The face of protein-glutamate methylesterase, from Cyanobacteriota, that this binder covers is a mixed one: greasy leucine and isoleucine side chains lie beside charged lysine, arginine and aspartate, and a glycine-containing loop leaves backbone exposed. Enzymes of this family remove methyl groups from bacterial chemotaxis receptors. The binder is a nanobody, a single antibody domain that meets its target mainly through three loops, CDR1, CDR2 and CDR3. Throughout this document, structures and effects on binding alike are inferred by computation, not observed in an experiment.

Target sequence: MTDAASSIAPPTLPFDVVTIVTSAGGIKALGELLPQLPADFAAALIVVMHLDPNTASLLPQILNRMTALAVKDAESGEAIKAHTIYTAPPDYHLLVTGDRRLHLTQTKKVNFTRPAADCTLTSVAERFGERAIAVVLTGYGHDGALGVRAIKQHGGRVIVEDPATAIVASMPQAAIDTGAVDWILPIDQIPPTLVKLVQQNGE
Starting nanobody sequence: QVQLQESGGGLVQPGGSLRLSCAASGSVSDDDLMGWYRQAPGKQREPVAISINEDFPFYAEPVKGRFTISRDNAQNKVYLQMNSLKPEDTAVYYCWLYDEKFGTSSWGQGTQVTVSS

Residues are numbered sequentially along each chain. In the starting model, CDR1 offers D31, which forms a salt bridge with target K28. CDR2 lays I50, I52, F56 and F58 over target L58, Q61, I62 and R65. CDR3 brings W96 to T55 and L58, Y98 to L51 and T55, E100 to G25, and S105 to D52. Framework residues Y37, P47 and W107 add contacts with N54 and L58. Each trial below changes the best design so far, and a swap is carried forward only if the prediction improves.

Trial 1 is W96N, in CDR3. The binder's W96 spreads a large aromatic surface over target T55 and L58. The swap is predicted to weaken binding, so W96 stays. The model gives N96 no reliable placement. A likely reason is that asparagine, small and polar, cannot cover greasy L58 as tryptophan does.

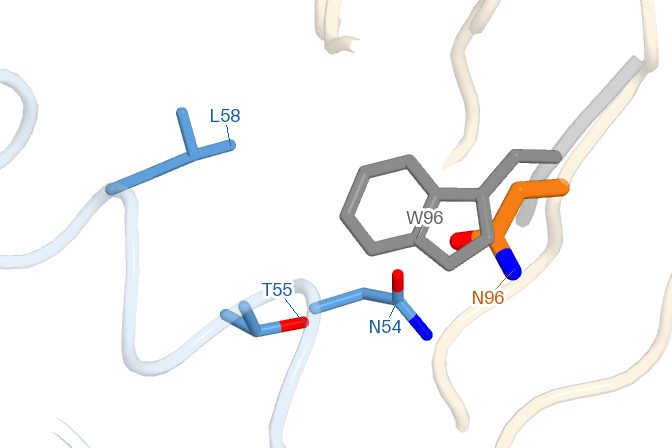
Close-up of W96N near target N54, T55 and L58, with the old side chain gray, the new one orange and the target's residues blue. Only one of the repeated predictions is pictured each time, with dashes for its possible hydrogen bonds; some don't hold up in repeat predictions, and the text doesn't count them.

Trial 2 combines L33Y/F56W/Y98F/E100L. In the binder, L33 (CDR1) sits loosely near target I27 and I62, F56 (CDR2) packs against R65, and Y98 (CDR3) rests on L51 and T55. E100 (CDR3) hydrogen-bonds to G25 through both its backbone and its side chain. Predicted affinity falls steeply, and all four swaps are dropped. None of the new side chains is placed with confidence. The loss of E100's charge and side-chain hydrogen bonding may contribute, since leucine offers neither, but the trial cannot separate the four effects.

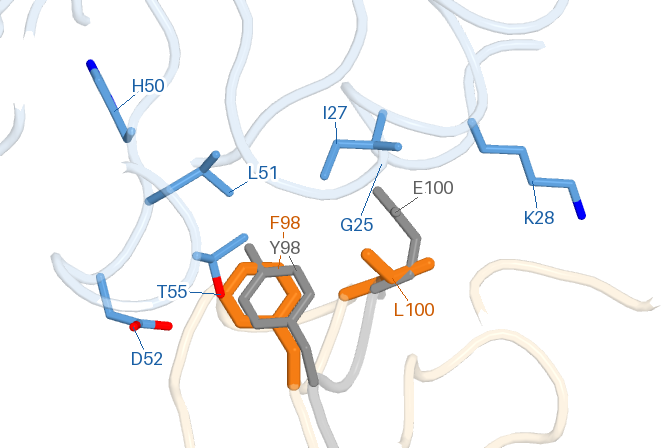
Close-up of Y98F and E100L near target G25, I27, K28, H50, L51, D52 and T55.

Trial 3 is G103S, in CDR3. G103 has no side chain and makes no lasting contact with the target in the model. The swap is expected to reduce affinity, and the glycine is kept. S103 has no dependable position in the model, so the contacts do not explain the loss.

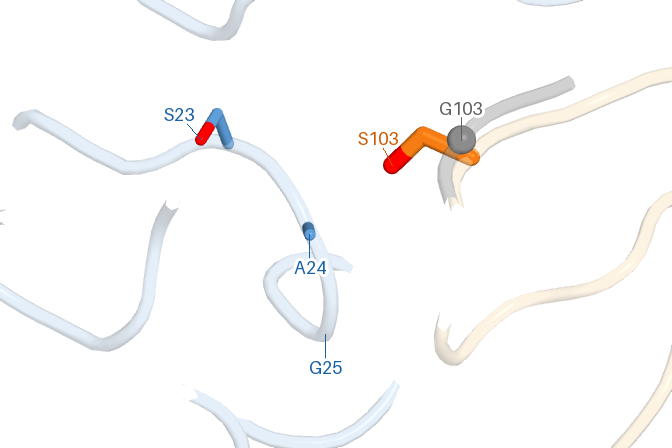
Close-up of G103S near target S23, A24 and G25.

Trial 4 combines I50S/P57A/Y98R/K101R. The binder's I50 (CDR2) packs on target L58, and P57 (CDR2) lies at the edge of R65. In CDR3, Y98 covers L51 and T55, while K101 only grazes A24, Y140 and V168. Together the swaps are predicted to destabilize the complex, and the best design so far is unchanged. The model is unsure where any of the four new side chains goes. Replacing greasy I50 with polar serine beside L58 is one plausible cost, though no single swap can be blamed.

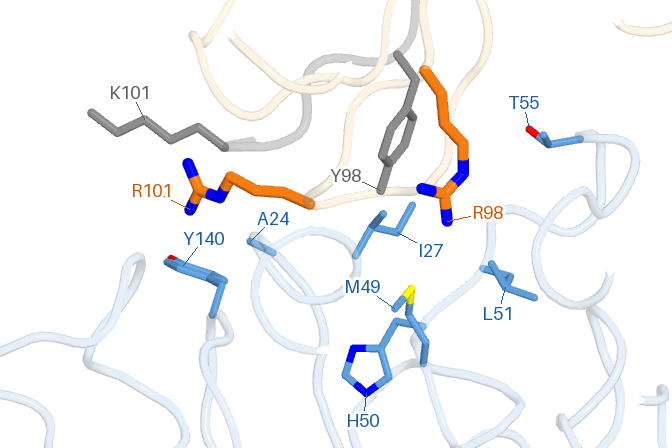
Close-up of Y98R and K101R near target A24, I27, M49, H50, L51, T55 and Y140.

Trial 5 combines D31L/W96F/Y98H/F102L. D31 (CDR1) holds its salt bridge to target K28. W96 packs on T55 and L58, Y98 on L51 and T55, and F102 lies loosely near A24 and Y140, all three from CDR3. The outcome is a predicted loss, and none of the swaps is carried forward. The new side chains lack trustworthy positions. Uncharged leucine cannot pair with K28 as aspartate does, which may account for part of the loss, but the bundle hides each swap's share.

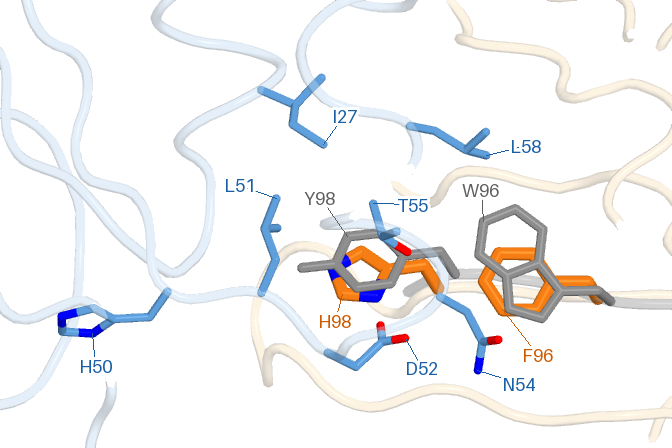
Close-up of W96F and Y98H near target I27, H50, L51, D52, N54, T55 and L58.

Trial 6 is V28I, in CDR1. V28 makes no lasting contact with the target. The swap is predicted to strengthen binding, so I28 joins the best design so far. I28 does not touch the target steadily either. Isoleucine is slightly larger and just as greasy, but the contacts give no reason for the gain.

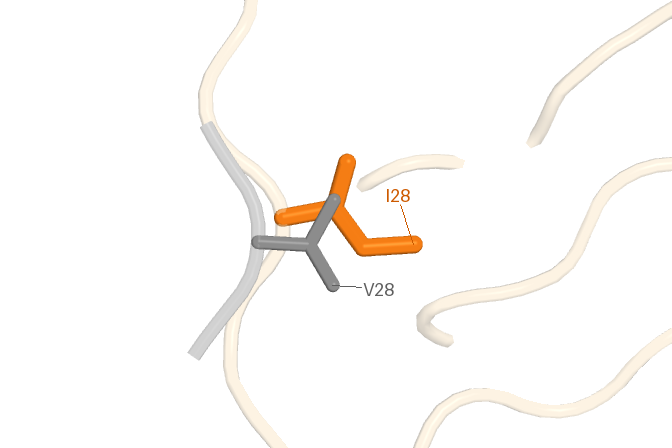
Close-up of V28I, with no target residue close enough to be drawn.

Trial 7 is D31F, in CDR1. The binder's D31 packs on target K28 and forms a salt bridge with it. Predicted affinity falls, and D31 is retained. F31 now packs on K28 and I167, but the salt bridge is gone. Elsewhere, W96 loses its packing on L58, and E100 loses its packing on I27 and its hydrogen bond to the backbone of K28. The new packing probably does not repay the lost charge pairing and the contacts that go with it.

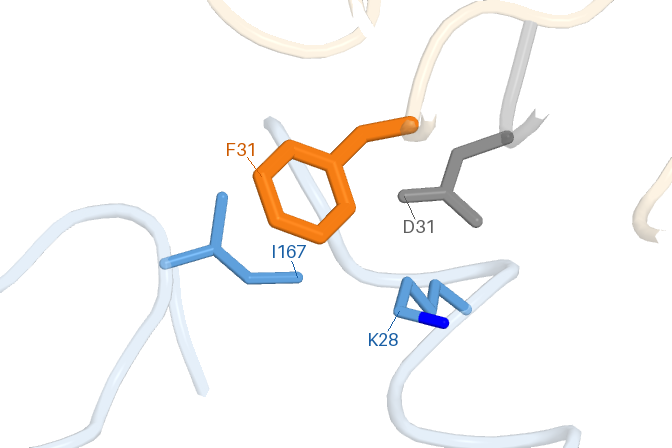
Close-up of D31F near target K28 and I167.

Trial 8 is S105L, at the far end of CDR3. In the best design so far, S105 hydrogen-bonds to target D52 and T55. The swap brings a large predicted loss, and S105 remains. L105 has no settled place in the model. Leucine's side chain cannot form hydrogen bonds, so it probably suits these two polar neighbors poorly.

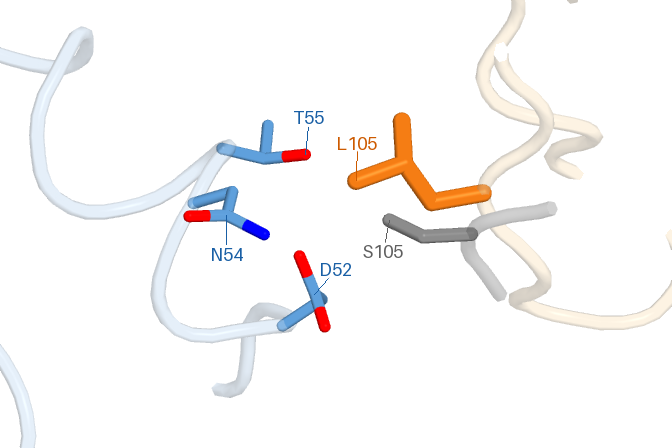
Close-up of S105L near target D52, N54 and T55.

Trial 9 is E100D, in CDR3. The binder's E100 packs on target G25 and I27, shares a backbone-to-backbone hydrogen bond with G25, and uses its side chain to hydrogen-bond to the backbone of I27 and K28. The swap is predicted to stabilize the complex by a wide margin, and D100 is carried forward. D100 keeps all of these contacts and adds a side-chain hydrogen bond to the backbone of G26. The shorter acid, with the same negative charge, appears to fit this stretch of backbone better.

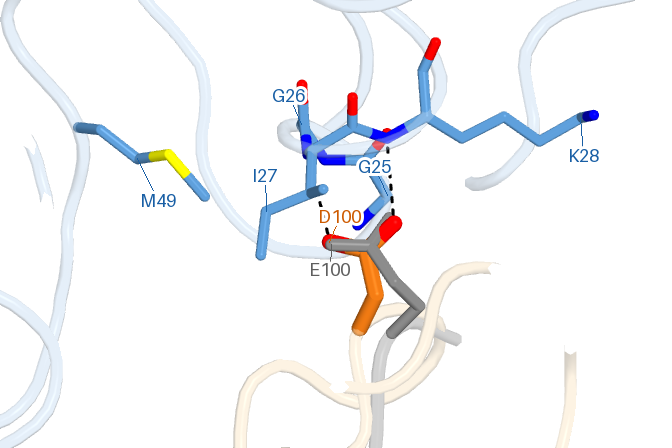
Close-up of E100D near target G25, G26, I27, K28 and M49.

Trial 10 combines P57A/D100S/F102Y/G103R. P57 (CDR2) lies at the edge of target R65. In CDR3, D100 holds the backbone of G25, G26, I27 and K28, F102 lies loosely near A24 and Y140, and G103 just reaches A24. Binding is predicted to weaken severely, and all four swaps are rejected. The model commits to no position for any of the new residues. Serine is neutral and smaller than aspartate, so a poorer hold on the backbone may be part of the cause, but the swaps are not isolated here.

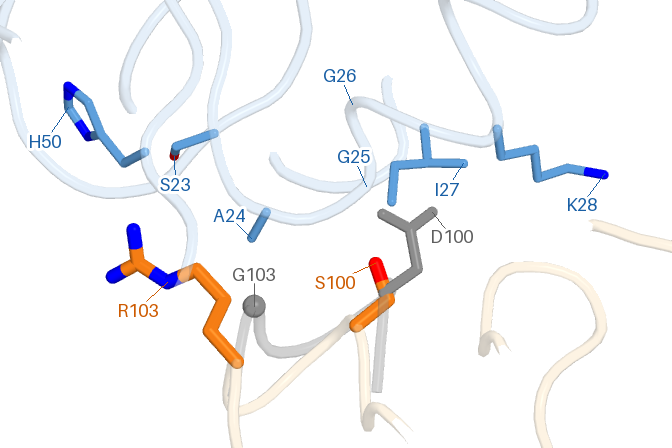
Close-up of D100S and G103R near target S23, A24, G25, G26, I27, K28 and H50.

Trial 11 is G103R alone, in CDR3. G103 makes only slight contact with target A24. The swap is expected to reduce affinity greatly, so the glycine stays. Yet R103 gains contacts, packing on S23, A24 and H50, and K101 now packs on I167. Meanwhile W96 loses its packing on T55, and S105 its hydrogen bond to T55. Perhaps the bulky arginine gains its own contacts at the expense of those two, though the contacts do not clearly account for so large a loss.

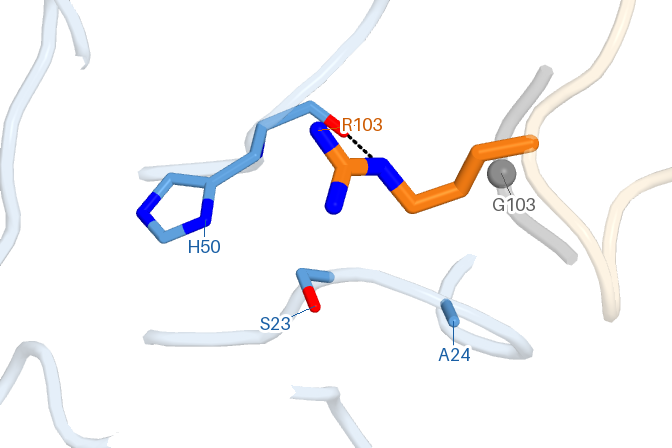
Close-up of G103R near target S23, A24 and H50.

Trial 12 is K101R, in CDR3. K101 makes light contact with target A24, G25, Y140, I167 and V168. Predicted affinity is essentially unchanged, and the swap is not carried forward. R101 stays lightly against the same five residues. The backbone of F56 gains a hydrogen bond to R65, while L33 loses its packing on I27. Lysine and arginine are both long and positively charged, which probably explains why they are nearly interchangeable here.

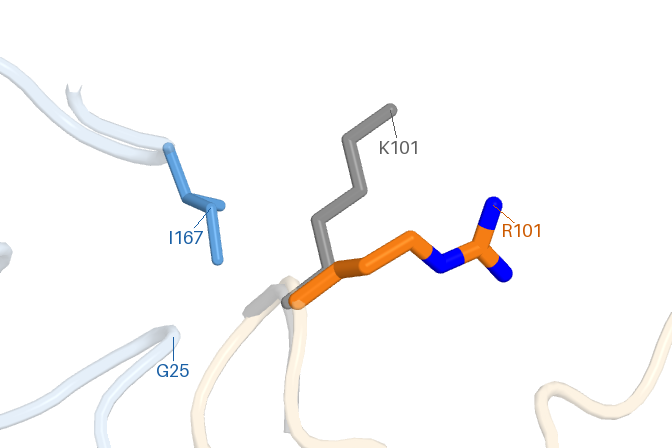
Close-up of K101R near target G25 and I167.

Trial 13 combines D31F/F56L/F102W/G103R. D31 (CDR1) has its salt bridge to target K28, and F56 (CDR2) packs on R65. In CDR3, F102 lies loosely near A24 and Y140, and G103 just reaches A24. This set yields a predicted gain, and all four swaps are carried forward. F31 packs on I27, K28, G31 and M66, a broader footing than in trial 7. W102 packs on Y140, and R103 packs on A24 and H50 and hydrogen-bonds to S23. L56 only brushes R65, but F58 gains packing on I62 and R65. There are costs: S105 loses its hydrogen bonds to D52 and T55, and W107 its packing on N54. The added packing may outweigh them. D31F and G103R each fare badly alone, so their value seems to depend on the company they keep, and no one swap earns the credit.

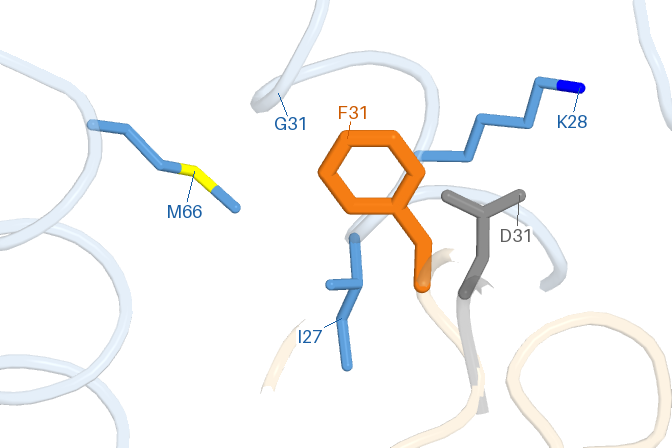
Close-up of D31F near target I27, K28, G31 and M66.

Trial 14 combines L56F/D100E/K101R/R103G. L56 (CDR2) only brushes target R65. In CDR3, D100 holds the backbone of G25 through K28, K101 packs on I167 and V168, and R103 contacts S23, A24 and H50. The predicted loss is large, and the best design so far stands. No new side chain is confidently positioned. Returning to the longer acid at 100 may hurt, in line with trial 9, but the four effects remain mixed.

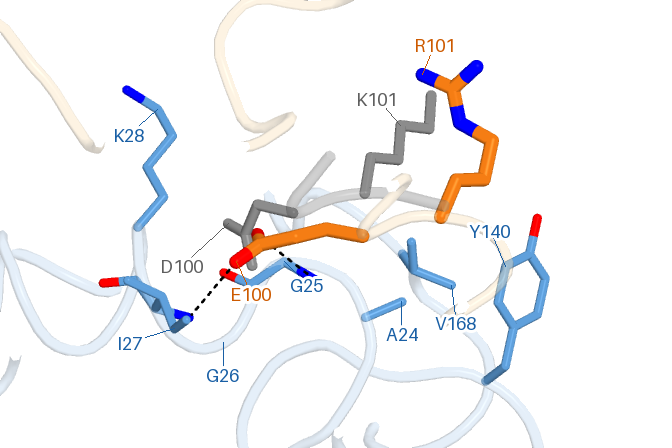
Close-up of D100E and K101R near target A24, G25, G26, I27, K28, Y140 and V168.

Trial 15 combines F31M/I52V/F58W/Y98F. F31 (CDR1) packs on target I27, K28, G31 and M66. In CDR2, I52 packs on I62 and R65, and F58 on L58, Q61, I62 and R65. Y98 (CDR3) packs on I27, L51 and T55. The combination is predicted to destabilize the complex badly, and none of it is kept. M31 has no steady contact, and W58 keeps only Q61 and R65. V52 and F98 hold the old contacts of their positions. The loss of aromatic packing at 31 is a likely contributor, but not a proven one.

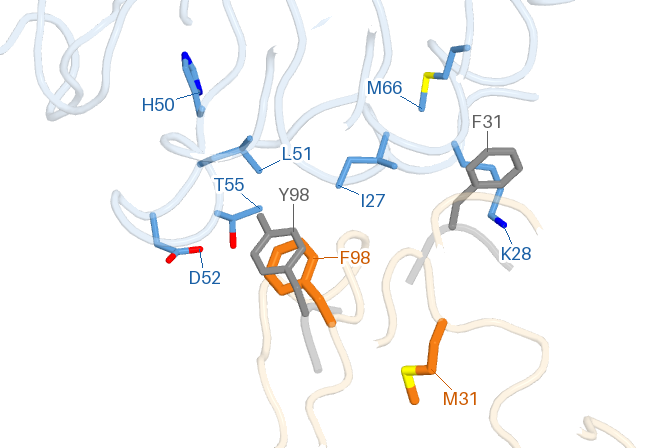
Close-up of F31M and Y98F near target I27, K28, H50, L51, D52, T55 and M66.

Trial 16 is Y98Q, in CDR3. The binder's Y98 packs on target I27, L51 and T55. Predicted affinity drops sharply, and Y98 is kept. Q98 makes only light contact with D52 and T55. S105 regains a hydrogen bond to D52, but F31 loses G31, Y37 its hydrogen bond to N54, and P47 its packing on L58. Glutamine lacks an aromatic ring and is more polar, so it probably covers I27 and L51 poorly.

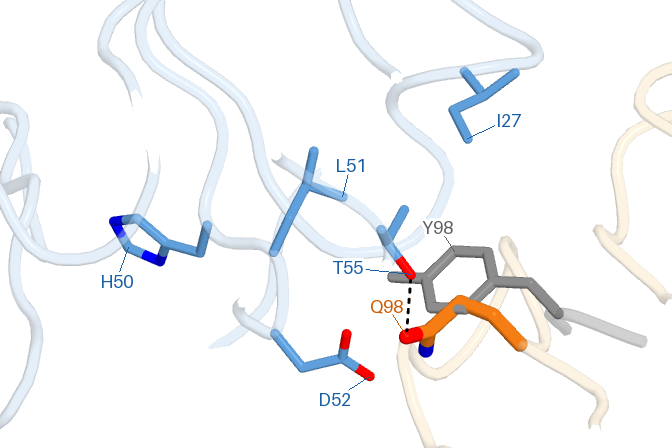
Close-up of Y98Q near target I27, H50, L51, D52 and T55.

The overall best is the design from trial 13, which carries V28I/D31F/F56L/E100D/F102W/G103R relative to the start. Its predicted affinity is far above that of the starting design.

Final nanobody sequence: QVQLQESGGGLVQPGGSLRLSCAASGSISDFDLMGWYRQAPGKQREPVAISINEDLPFYAEPVKGRFTISRDNAQNKVYLQMNSLKPEDTAVYYCWLYDDKWRTSSWGQGTQVTVSS

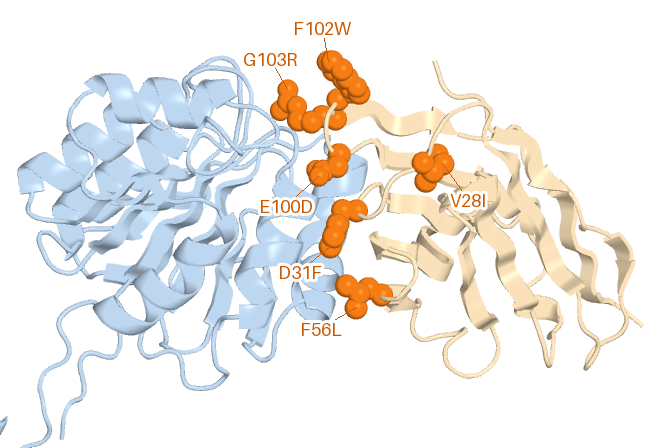
The whole final complex, with the target pale blue, the binder pale orange, and the side chains that differ from the start shown as orange spheres.

What this target wants, as far as the predictions favor anything, is a short acid at binder position 100, facing the backbone of target G25 to K28. Aspartate beats glutamate in a direct comparison, while leucine and serine appear only in losing sets. Position 98 favors tyrosine over polar glutamine against I27, L51 and T55; phenylalanine there is never tested alone. Position 96 favors a broad aromatic over asparagine on T55 and L58.

The greasy residues at 50, 52 and 58 cover L58, I62 and the chain of R65, and no set that alters them does well. At 105, serine is favored over leucine, even though its hydrogen bonds are absent from the final model. Position 101 accepts lysine or arginine about equally when tested alone.

Positions 31 and 103 depend on context. Phenylalanine and arginine there are predicted to hurt singly but belong to a winning set with L56 and W102, so they are best considered together. Isoleucine at 28 is favored for reasons the contacts do not show. The predictions advise against small polar residues where the binder must cover greasy surface, against losing the acid at 100, and against judging a swap only by the contacts it adds.